# Editing a minibinder against a Rhodanobacteraceae transmembrane protein

The surface this binder covers is built mostly from helices and loops, and it mixes nonpolar side chains with polar and charged ones. It belongs to a transmembrane protein from Rhodanobacteraceae, and the sequence used may be just one domain of that protein.

Target sequence: MLVLGSGYIAAFVFFRTHSEDFVARQIDARALDYACANRLSPPAELRFASGSADLALLGTGWNQADTDGLWSRDADASLMLCAPAGRDLLLDLRLHSFVARRHPAVDVTLLANGTMLGQWRTRVGQNRIDEQVRIPATLIGDGRIKLTFRVDTPASPRVMRTGPDMRRLGIFVSQLKILPAPER

The binder is a 64-residue minibinder whose starting version cannot be placed on the target with confidence.

Starting sequence: MERIPFTEEELDILRLLYGLNPNKGPIRMYEEDGVFYVEVPEGLKDFIENLVREILREFRREAA

A model of the two together, with the target as the first chain:
């Protein structure tokens, strides 16, 4: 026979988990819809400080934006873009990771539509990523691009005892430049 | 600030939305005279209301 207490707990956990997955898919879908309603015309620059219109492009995995930019929160943090088809793009990355004495190294991976564009090992003293990466036109397809910033271990400065911030922090981004790639 | 009356089911969607992406959620939620309200920044009422309503509609469609 079903035990009412444990039955309610199991049903509650199942419905909550299913609802979270569904809402996460809707967040990504709505961000992509917004992106394609506002298709990029490279060269373009996106900004992610609090109050920026480009925050509408965010999927899941982010903290609330700060006044000067945005920290990822989860292992995967997604950003939706919609660009013209038929030509490679260049992304100018200017990122930095959270590292500290108790958290000295963080691996950062950038994916576009599931394909790795780059991977960097960051560490104390070398936690910036100032790189240009190419997104091939074949990967862009009809223009819909899901960028995923993957961080192996987001961590809290408070838990690592390097600051008061209790949020989990992965990588920081304030702006992202999207350029047409030179023809080969 | 503007405020939106939401049903309890709509508030559950909004709480999940804010938890998964705090950059799209409301600033403040409260109950007044048995009605649930959400305060949002000026000019975002229609956007937030439509987003929550669309998500709930799609959730119901998938559950059926």
């Amino acid at each position: 026979m079903l035990v009412l207490g444990s039955g309610y707990i199991a049903a509650f956990v199942f419905f909550r988990t299913h609802s979270e997955d569904f809402v996460a898919r809707q967040i990504d879908a709505r961000a992509l819809d917004y992106a394609c309603a506002n298709r990029l015309s490279p060269p373009a620059e996106l900004r992610f400080a609090s109050g920026s219109a480009d925050l509408a492009l965010l999927g899941t995995g982010w903290n609330q934006a700060d006044t000067d930019g945005l920290w990822s929160r989860d292992a995967d943090a997604s950003l939706m873009l919609c660009a013209p088809a038929g030509r490679d793009l260049l992304l100018d990355l200017r990122l930095h990771s959270f590292v500290a004495r108790r958290h000295p190294a963080v691996d950062v991976t950038l994916l576009a539509n599931g394909t790795m564009l780059g991977q960097w090992r960051t560490r104390v003293g070398q936690n910036r990523i100032d790189e240009q990466v190419r997104i091939p036109a074949t990967l862009i397809g009809d223009g819909r691009i899901k960028l995923t910033f993957r961080v192996d271990t987001p961590a809290s400065p408070r838990v690592m005892r390097t600051g008061p911030d209790m949020r989990r922090l992965g990588i920081f981004v304030s702006q992202l430049k999207i350029l047409p790639a030179p023809e080969r | 600030m503007e405020r939106i009356p939401f049903t309890e089911e709509e508030l559950d969607i909004l709480r999940l939305l804010y938890g998964l992406n705090p950059n799209k959620g409301p600033i403040r939620m409260y109950e007044e005279d048995g009605v649930f309200y959400v305060e949002v920044p000026e000019g975002l009422k229609d956007f937030i209301e439509n987003l929550v309503r669309e998500i709930l509609r799609e959730f119901r469609r998938e559950a059926a």

Every structure and every change in binding described here is predicted, and none is measured. Each variant is made from the best design so far, called the template, and compared with it.

1. Bottom line on D12E, N23A and K24Y together: improved predicted binding. The binder now takes up a definite position. In a binder loop, Ala23 grazes the target around Leu55, Leu58, Trp62 to Ala65 and Leu70, while Tyr24 rests against target Leu55. Glu12, in the binder's first helix, makes no lasting contact. A less polar loop may suit this patch, but the credit cannot be assigned to any one edit. All three enter the template.

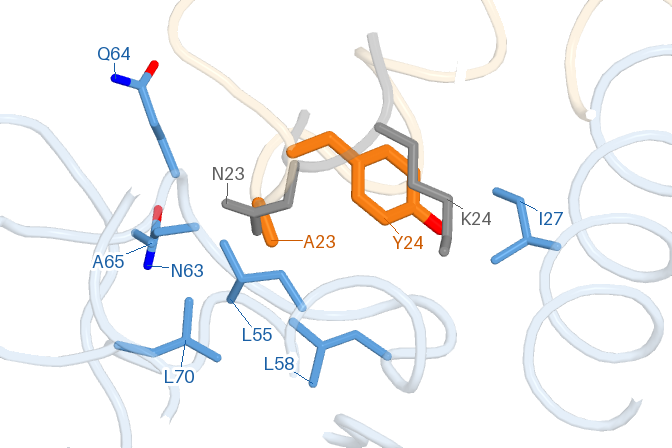
N23A and K24Y, with old side chains in gray, new ones in orange and target residues, including Leu55, Leu58 and Gln64, in blue. Dashes in these pictures mark polar contacts in a single prediction; the text follows the consensus of the predictions, so the two can differ.

2. Binding is examined for the L20H variant, and the result is a predicted loss relative to the template. Leu20, in the binder's first helix, lies against target Glu20, Val23, Ala24 and Ile27, with a backbone hydrogen bond to Arg73. With histidine, no reliable placement emerges. A polar ring is probably a poor substitute for leucine on this largely aliphatic surface, and Leu20 stays.

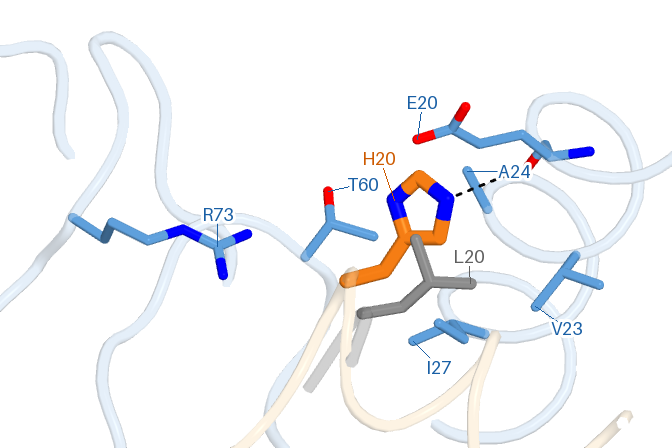
L20H beside target Glu20, Val23, Ala24, Ile27 and Arg73.

3. With L16I, P41S and F59E combined, interaction with the target is expected to be about the same. Binder Ile16 keeps leucine's contact with target Val23 and adds Glu20, while Ser41 skims target Gly51 as proline does. Binder Glu59 retains target Phe22 but gives up Ser19 and Val23. Elsewhere, binder Leu17 gains target Val23, binder Gly19 loses its backbone hydrogen bond to Arg73, and binder Pro22 leaves Trp62. These gains and losses may cancel. None of the edits is kept.

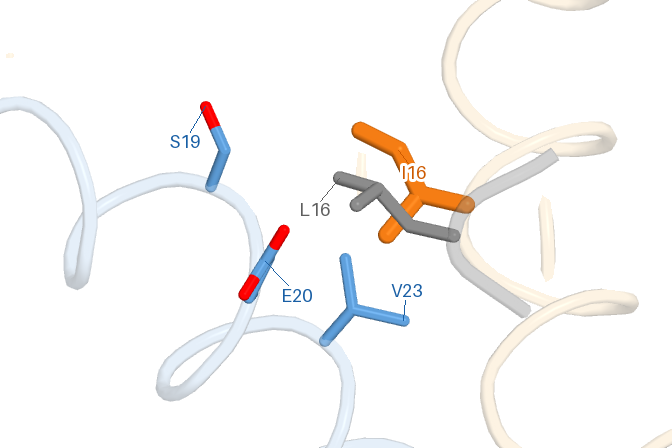
L16I beside target Ser19, Glu20 and Val23.

4. The N21M variant is predicted to engage the target more strongly than the template does. Asn21, in the binder loop, hydrogen-bonds to the backbone of target Leu58 and Gly59. Methionine instead lies along target Ile27, Leu58, Gly59 and Thr60. Its flexible, nonpolar chain seems to be worth more than the hydrogen bonds, even though binder Pro22 and Tyr24 lose their respective contacts with target Trp62 and Leu55. N21M is carried forward.

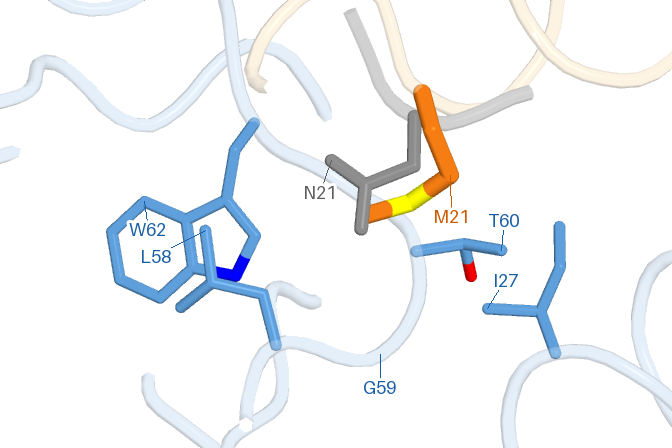
N21M among target Ile27, Leu58, Gly59 and Thr60.

5. Next is I55T. Predicted affinity for the target: improved. Ile55, in the binder's second helix, touches target Val23 and Gln26, whereas threonine touches only Gln26. Binder Leu17 gains contact with Val23 as binder Phe59 loses it, and the salt bridge from binder Glu54 to target Arg30 disappears. A smaller, polar residue may suit the neighbouring glutamine, but the contacts do not clearly explain the gain. Thr55 joins the template.

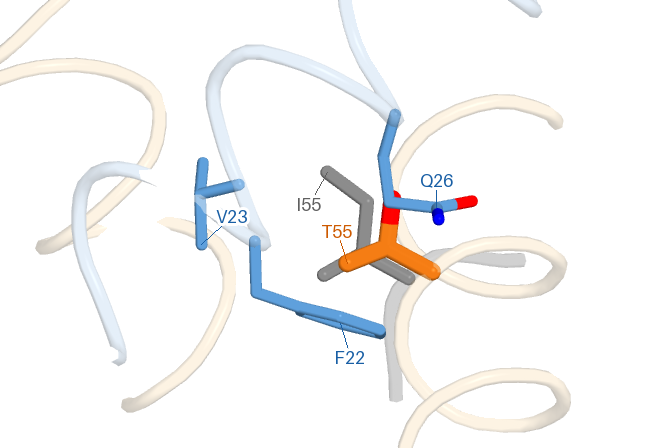
I55T beside target Phe22, Val23 and Gln26.

6. Bottom line on E54Q: far poorer predicted binding. Binder Glu54 rests against target Arg30, and glutamine keeps that contact while adding a hydrogen bond, so the contacts alone do not account for the drop. The likeliest cause is the loss of negative charge, which can attract an arginine even without a close salt bridge. Glu54 is retained.

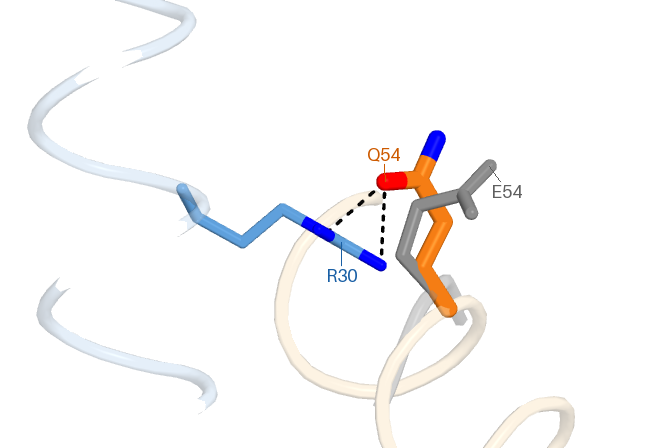
E54Q beside target Arg30.

7. For the L44S variant, the computed result is a large loss of binding relative to the template. Leu44, in the binder's second helix, nestles against target Ala53, Leu55 and Ala56. With serine, the binder has no dependable position on the target. A short hydroxyl side chain presumably cannot cover this nonpolar patch, and the edit is dropped.

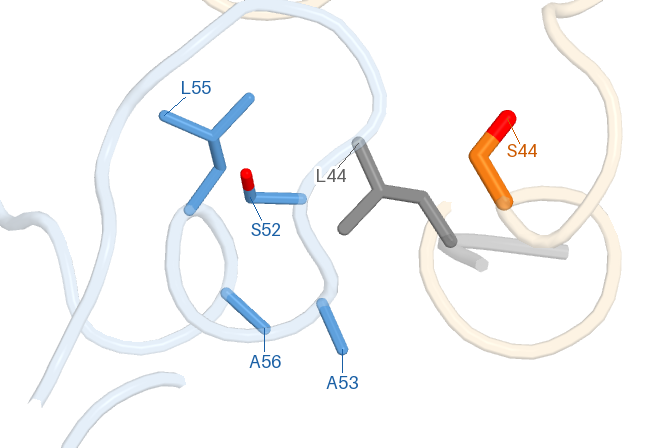
L44S near target Ser52, Ala53, Leu55 and Ala56.

8. With L44I, interaction with the target is expected to be strongly disfavoured. Isoleucine only brushes target Ser52 and Ala53, in place of leucine's packing on Ala53, Leu55 and Ala56, and binder Met21 loses target Thr60. The two side chains are equal in size and both nonpolar, but isoleucine branches closer to the backbone, which suggests that shape matters here. The template keeps leucine.

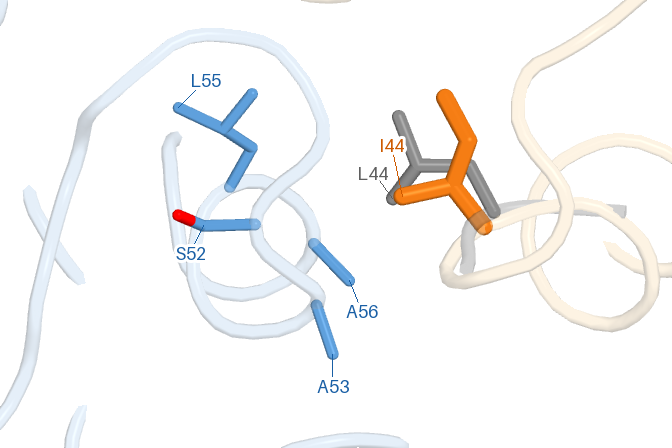
L44I near target Ser52, Ala53, Leu55 and Ala56.

9. The variant carrying L44F, F47Y and E58D is predicted to engage the target far less strongly than the template does. In the template's second helix, Leu44 covers target Ala53, Leu55 and Ala56, Phe47 meets target Arg30, Tyr34 and Ala56, and Glu58 meets target Phe22 and Gln26. The variant cannot be placed reliably. Extra bulk at 44, a new hydroxyl at 47 or shorter reach at 58 could each be responsible. All three are discarded.

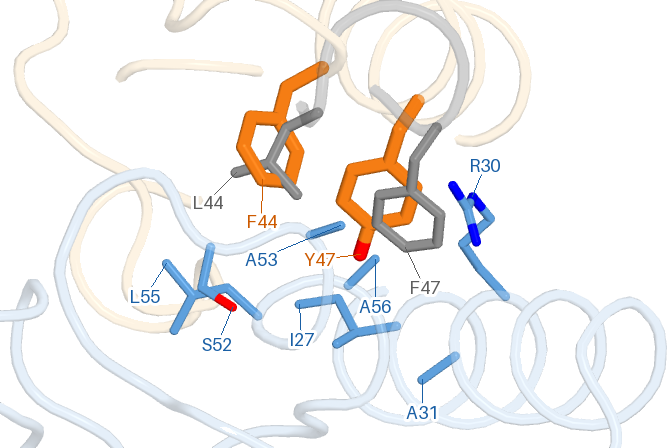
L44F and F47Y with target residues including Arg30, Ala53, Leu55 and Ala56.

10. Next is M21F. Predicted affinity for the target: much worse. Binder Met21 follows the surface formed by target Ile27 and Leu58 to Thr60, but phenylalanine leaves the binder's position uncertain. Since methionine outperforms both asparagine and phenylalanine, the site appears to need a nonpolar side chain that is also slender and flexible. Met21 stays.

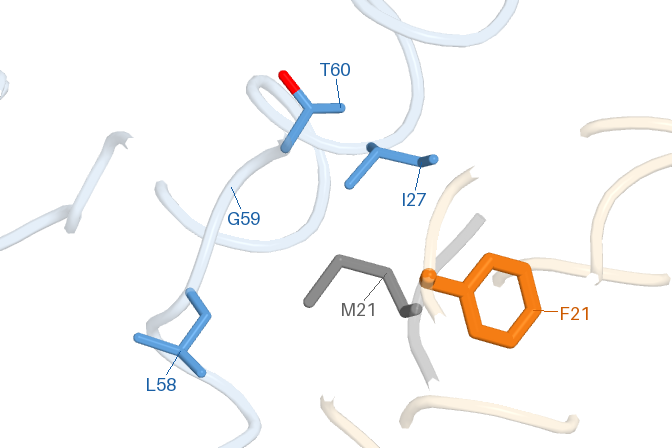
M21F among target Ile27, Leu58, Gly59 and Thr60.

11. Bottom line on Y18A: much poorer modelled binding. Tyr18, in the binder's first helix, hydrogen-bonds to target Gln64, and the alanine variant yields no trustworthy complex. Alanine removes both the hydroxyl and the ring, so the loss could reflect the missing bond, weaker support for the binder's own fold, or both. Tyr18 is kept.

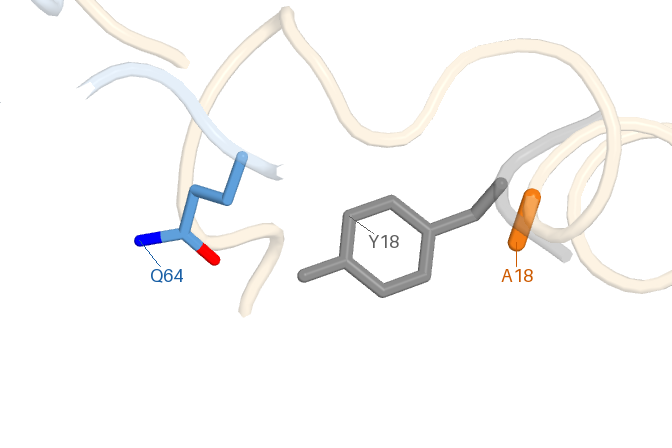
Y18A near target Gln64, with the variant laid onto the earlier design's pose.

12. Binding is examined for the E62M variant, and the prediction is rough parity with the template. Near the end of the binder's second helix, glutamate and methionine both lean on target Phe22. Either can offer a short run of carbon atoms to the ring, so charge seems to matter little here. The template keeps Glu62.

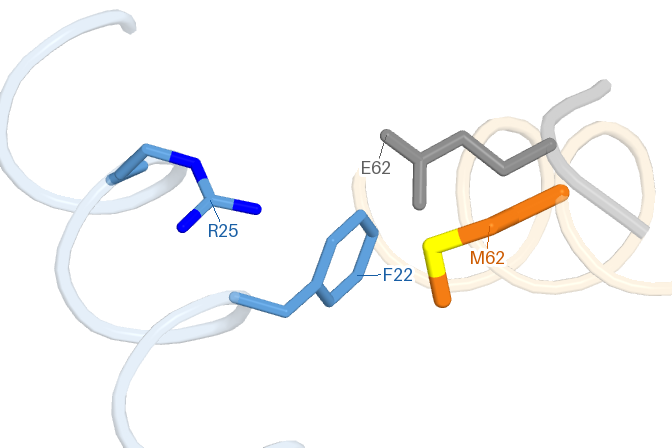
E62M beside target Phe22 and Arg25.

13. Under L44P, interaction with the target is predicted to be heavily disfavoured. Proline makes no persistent contact where leucine covers target Ala53, Leu55 and Ala56. The binder loop's contacts also change: Ala23 gains a backbone hydrogen bond with target Ala65 and Tyr24 meets target Leu55, while Met21 loses target Gly59 and Thr60. Proline probably lacks the reach and may also distort the helix backbone. The edit is not adopted.

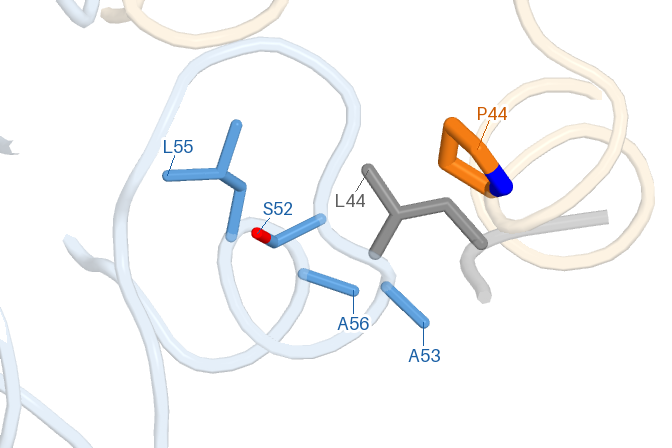
L44P near target Ser52, Ala53, Leu55 and Ala56.

14. The L44V variant is modelled as engaging the target far less strongly than the template does. Valine holds none of leucine's contacts steadily. Binder Tyr24 picks up target Leu55, but binder Leu20 loses Glu20 and binder Met21 loses Leu58 and Gly59. Valine branches early like isoleucine and is shorter still, reinforcing the idea that this patch needs leucine's length and forked tip. Leu44 remains.

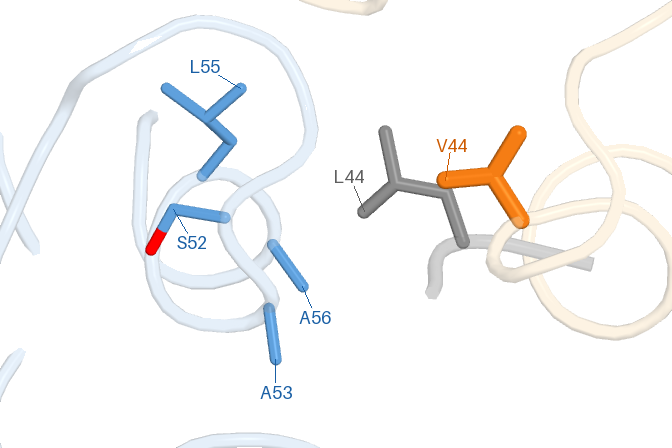
L44V near target Ser52, Ala53, Leu55 and Ala56.

15. Next is L51Q. Computed affinity for the target: sharply worsened. Leu51, in the binder's second helix, presses against target Arg30, and with glutamine no convincing arrangement is found. Arginine has a nonpolar stem beneath its charged tip, and leucine may cover that stem better than a polar amide can. Leu51 is retained.

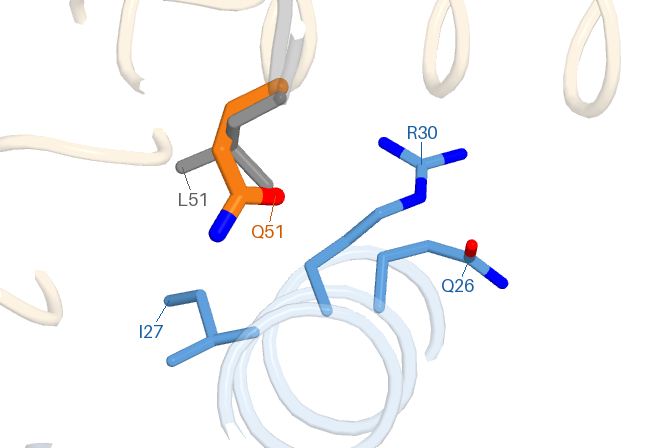
L51Q beside target Gln26, Ile27 and Arg30.

16. Bottom line on L17I: greatly improved predicted binding. Leu17, in the binder's first helix, sits against target Val23 and Ile27, while isoleucine only grazes them. The new contacts arise on the second helix, where binder Phe47 reaches target Ala31 and binder Leu51 reaches Ile27. The reshaped side chain may let that helix settle closer, so a lighter touch at one position could improve the fit of others. Ile17 enters the template.

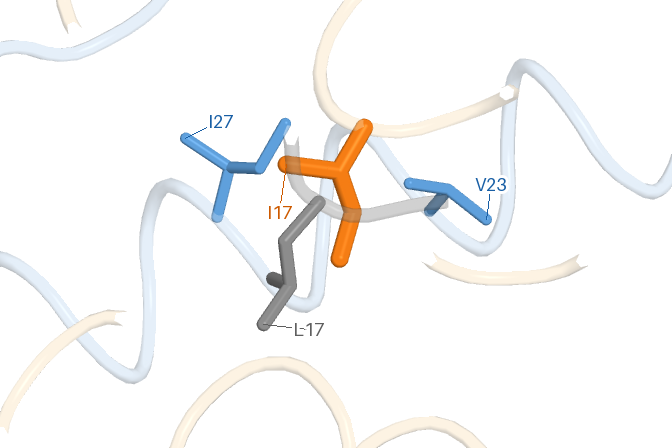
L17I beside target Val23 and Ile27.

17. With G25D, interaction with the target is expected to be strongly disfavoured. Gly25, in the binder loop, lightly touches target Ser50 and Gly51. Aspartate instead hydrogen-bonds to target Gln64, and binder Ile17 gains firmer contact with Val23, but binder Leu44 loses target Leu55. The loop may depend on glycine's small size or backbone freedom, for which a new hydrogen bond seems poor compensation. Gly25 stays.

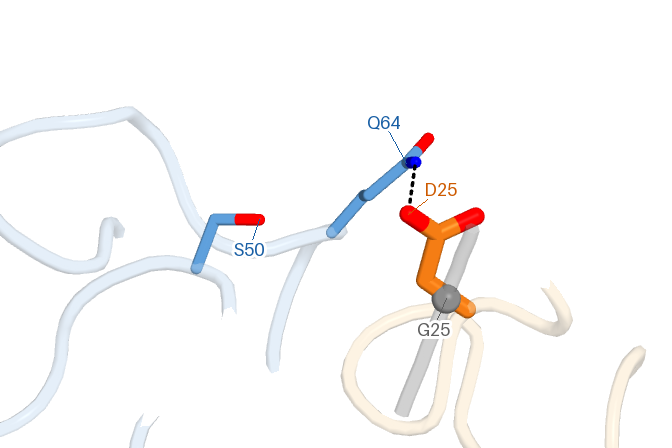
G25D with target Ser50 and Gln64.

The best design overall is variant 16, which carries D12E, L17I, N21M, N23A, K24Y and I55T. Its predicted binding is far better than that of the starting design, and its interface is modelled with confidence.

Final sequence: MERIPFTEEELEILRLIYGLMPAYGPIRMYEEDGVFYVEVPEGLKDFIENLVRETLREFRREAA

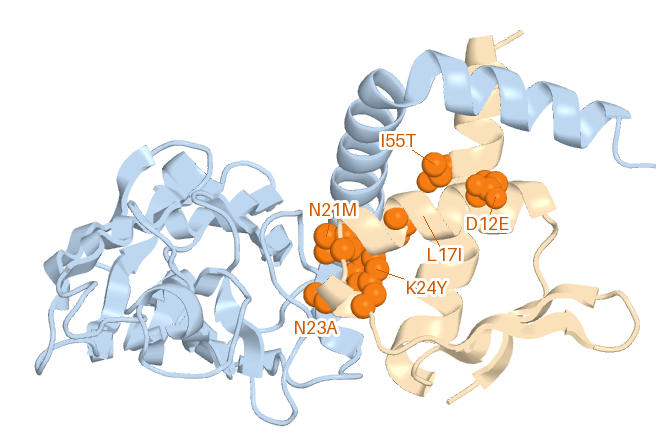
The whole final complex, with the target in pale blue, the binder in pale orange and side chains that differ from the start as orange spheres.

The predictions favour a binder with closely fitted nonpolar side chains at the centre of the interface. Binder Leu20 covers target Val23, Ala24 and Ile27, flexible Met21 follows target Leu58 to Thr60, and Leu44 fits target Ala53, Leu55 and Ala56. Binder Phe47 and Leu51 gather around target Arg30, and both make more contact when position 17 is isoleucine.

Around this centre, the predictions favour a negative charge at binder position 54 beside target Arg30, threonine at 55 beside target Gln26, tyrosine at 18 and glycine at 25. Binder position 62 tolerates methionine, and positions 16, 41 and 59 tolerate the one combination tried. The changes to avoid are polar replacements for the leucines at 20, 44 and 51, a rigid ring at 21, a neutral amide at 54, and shorter or differently branched side chains at 44.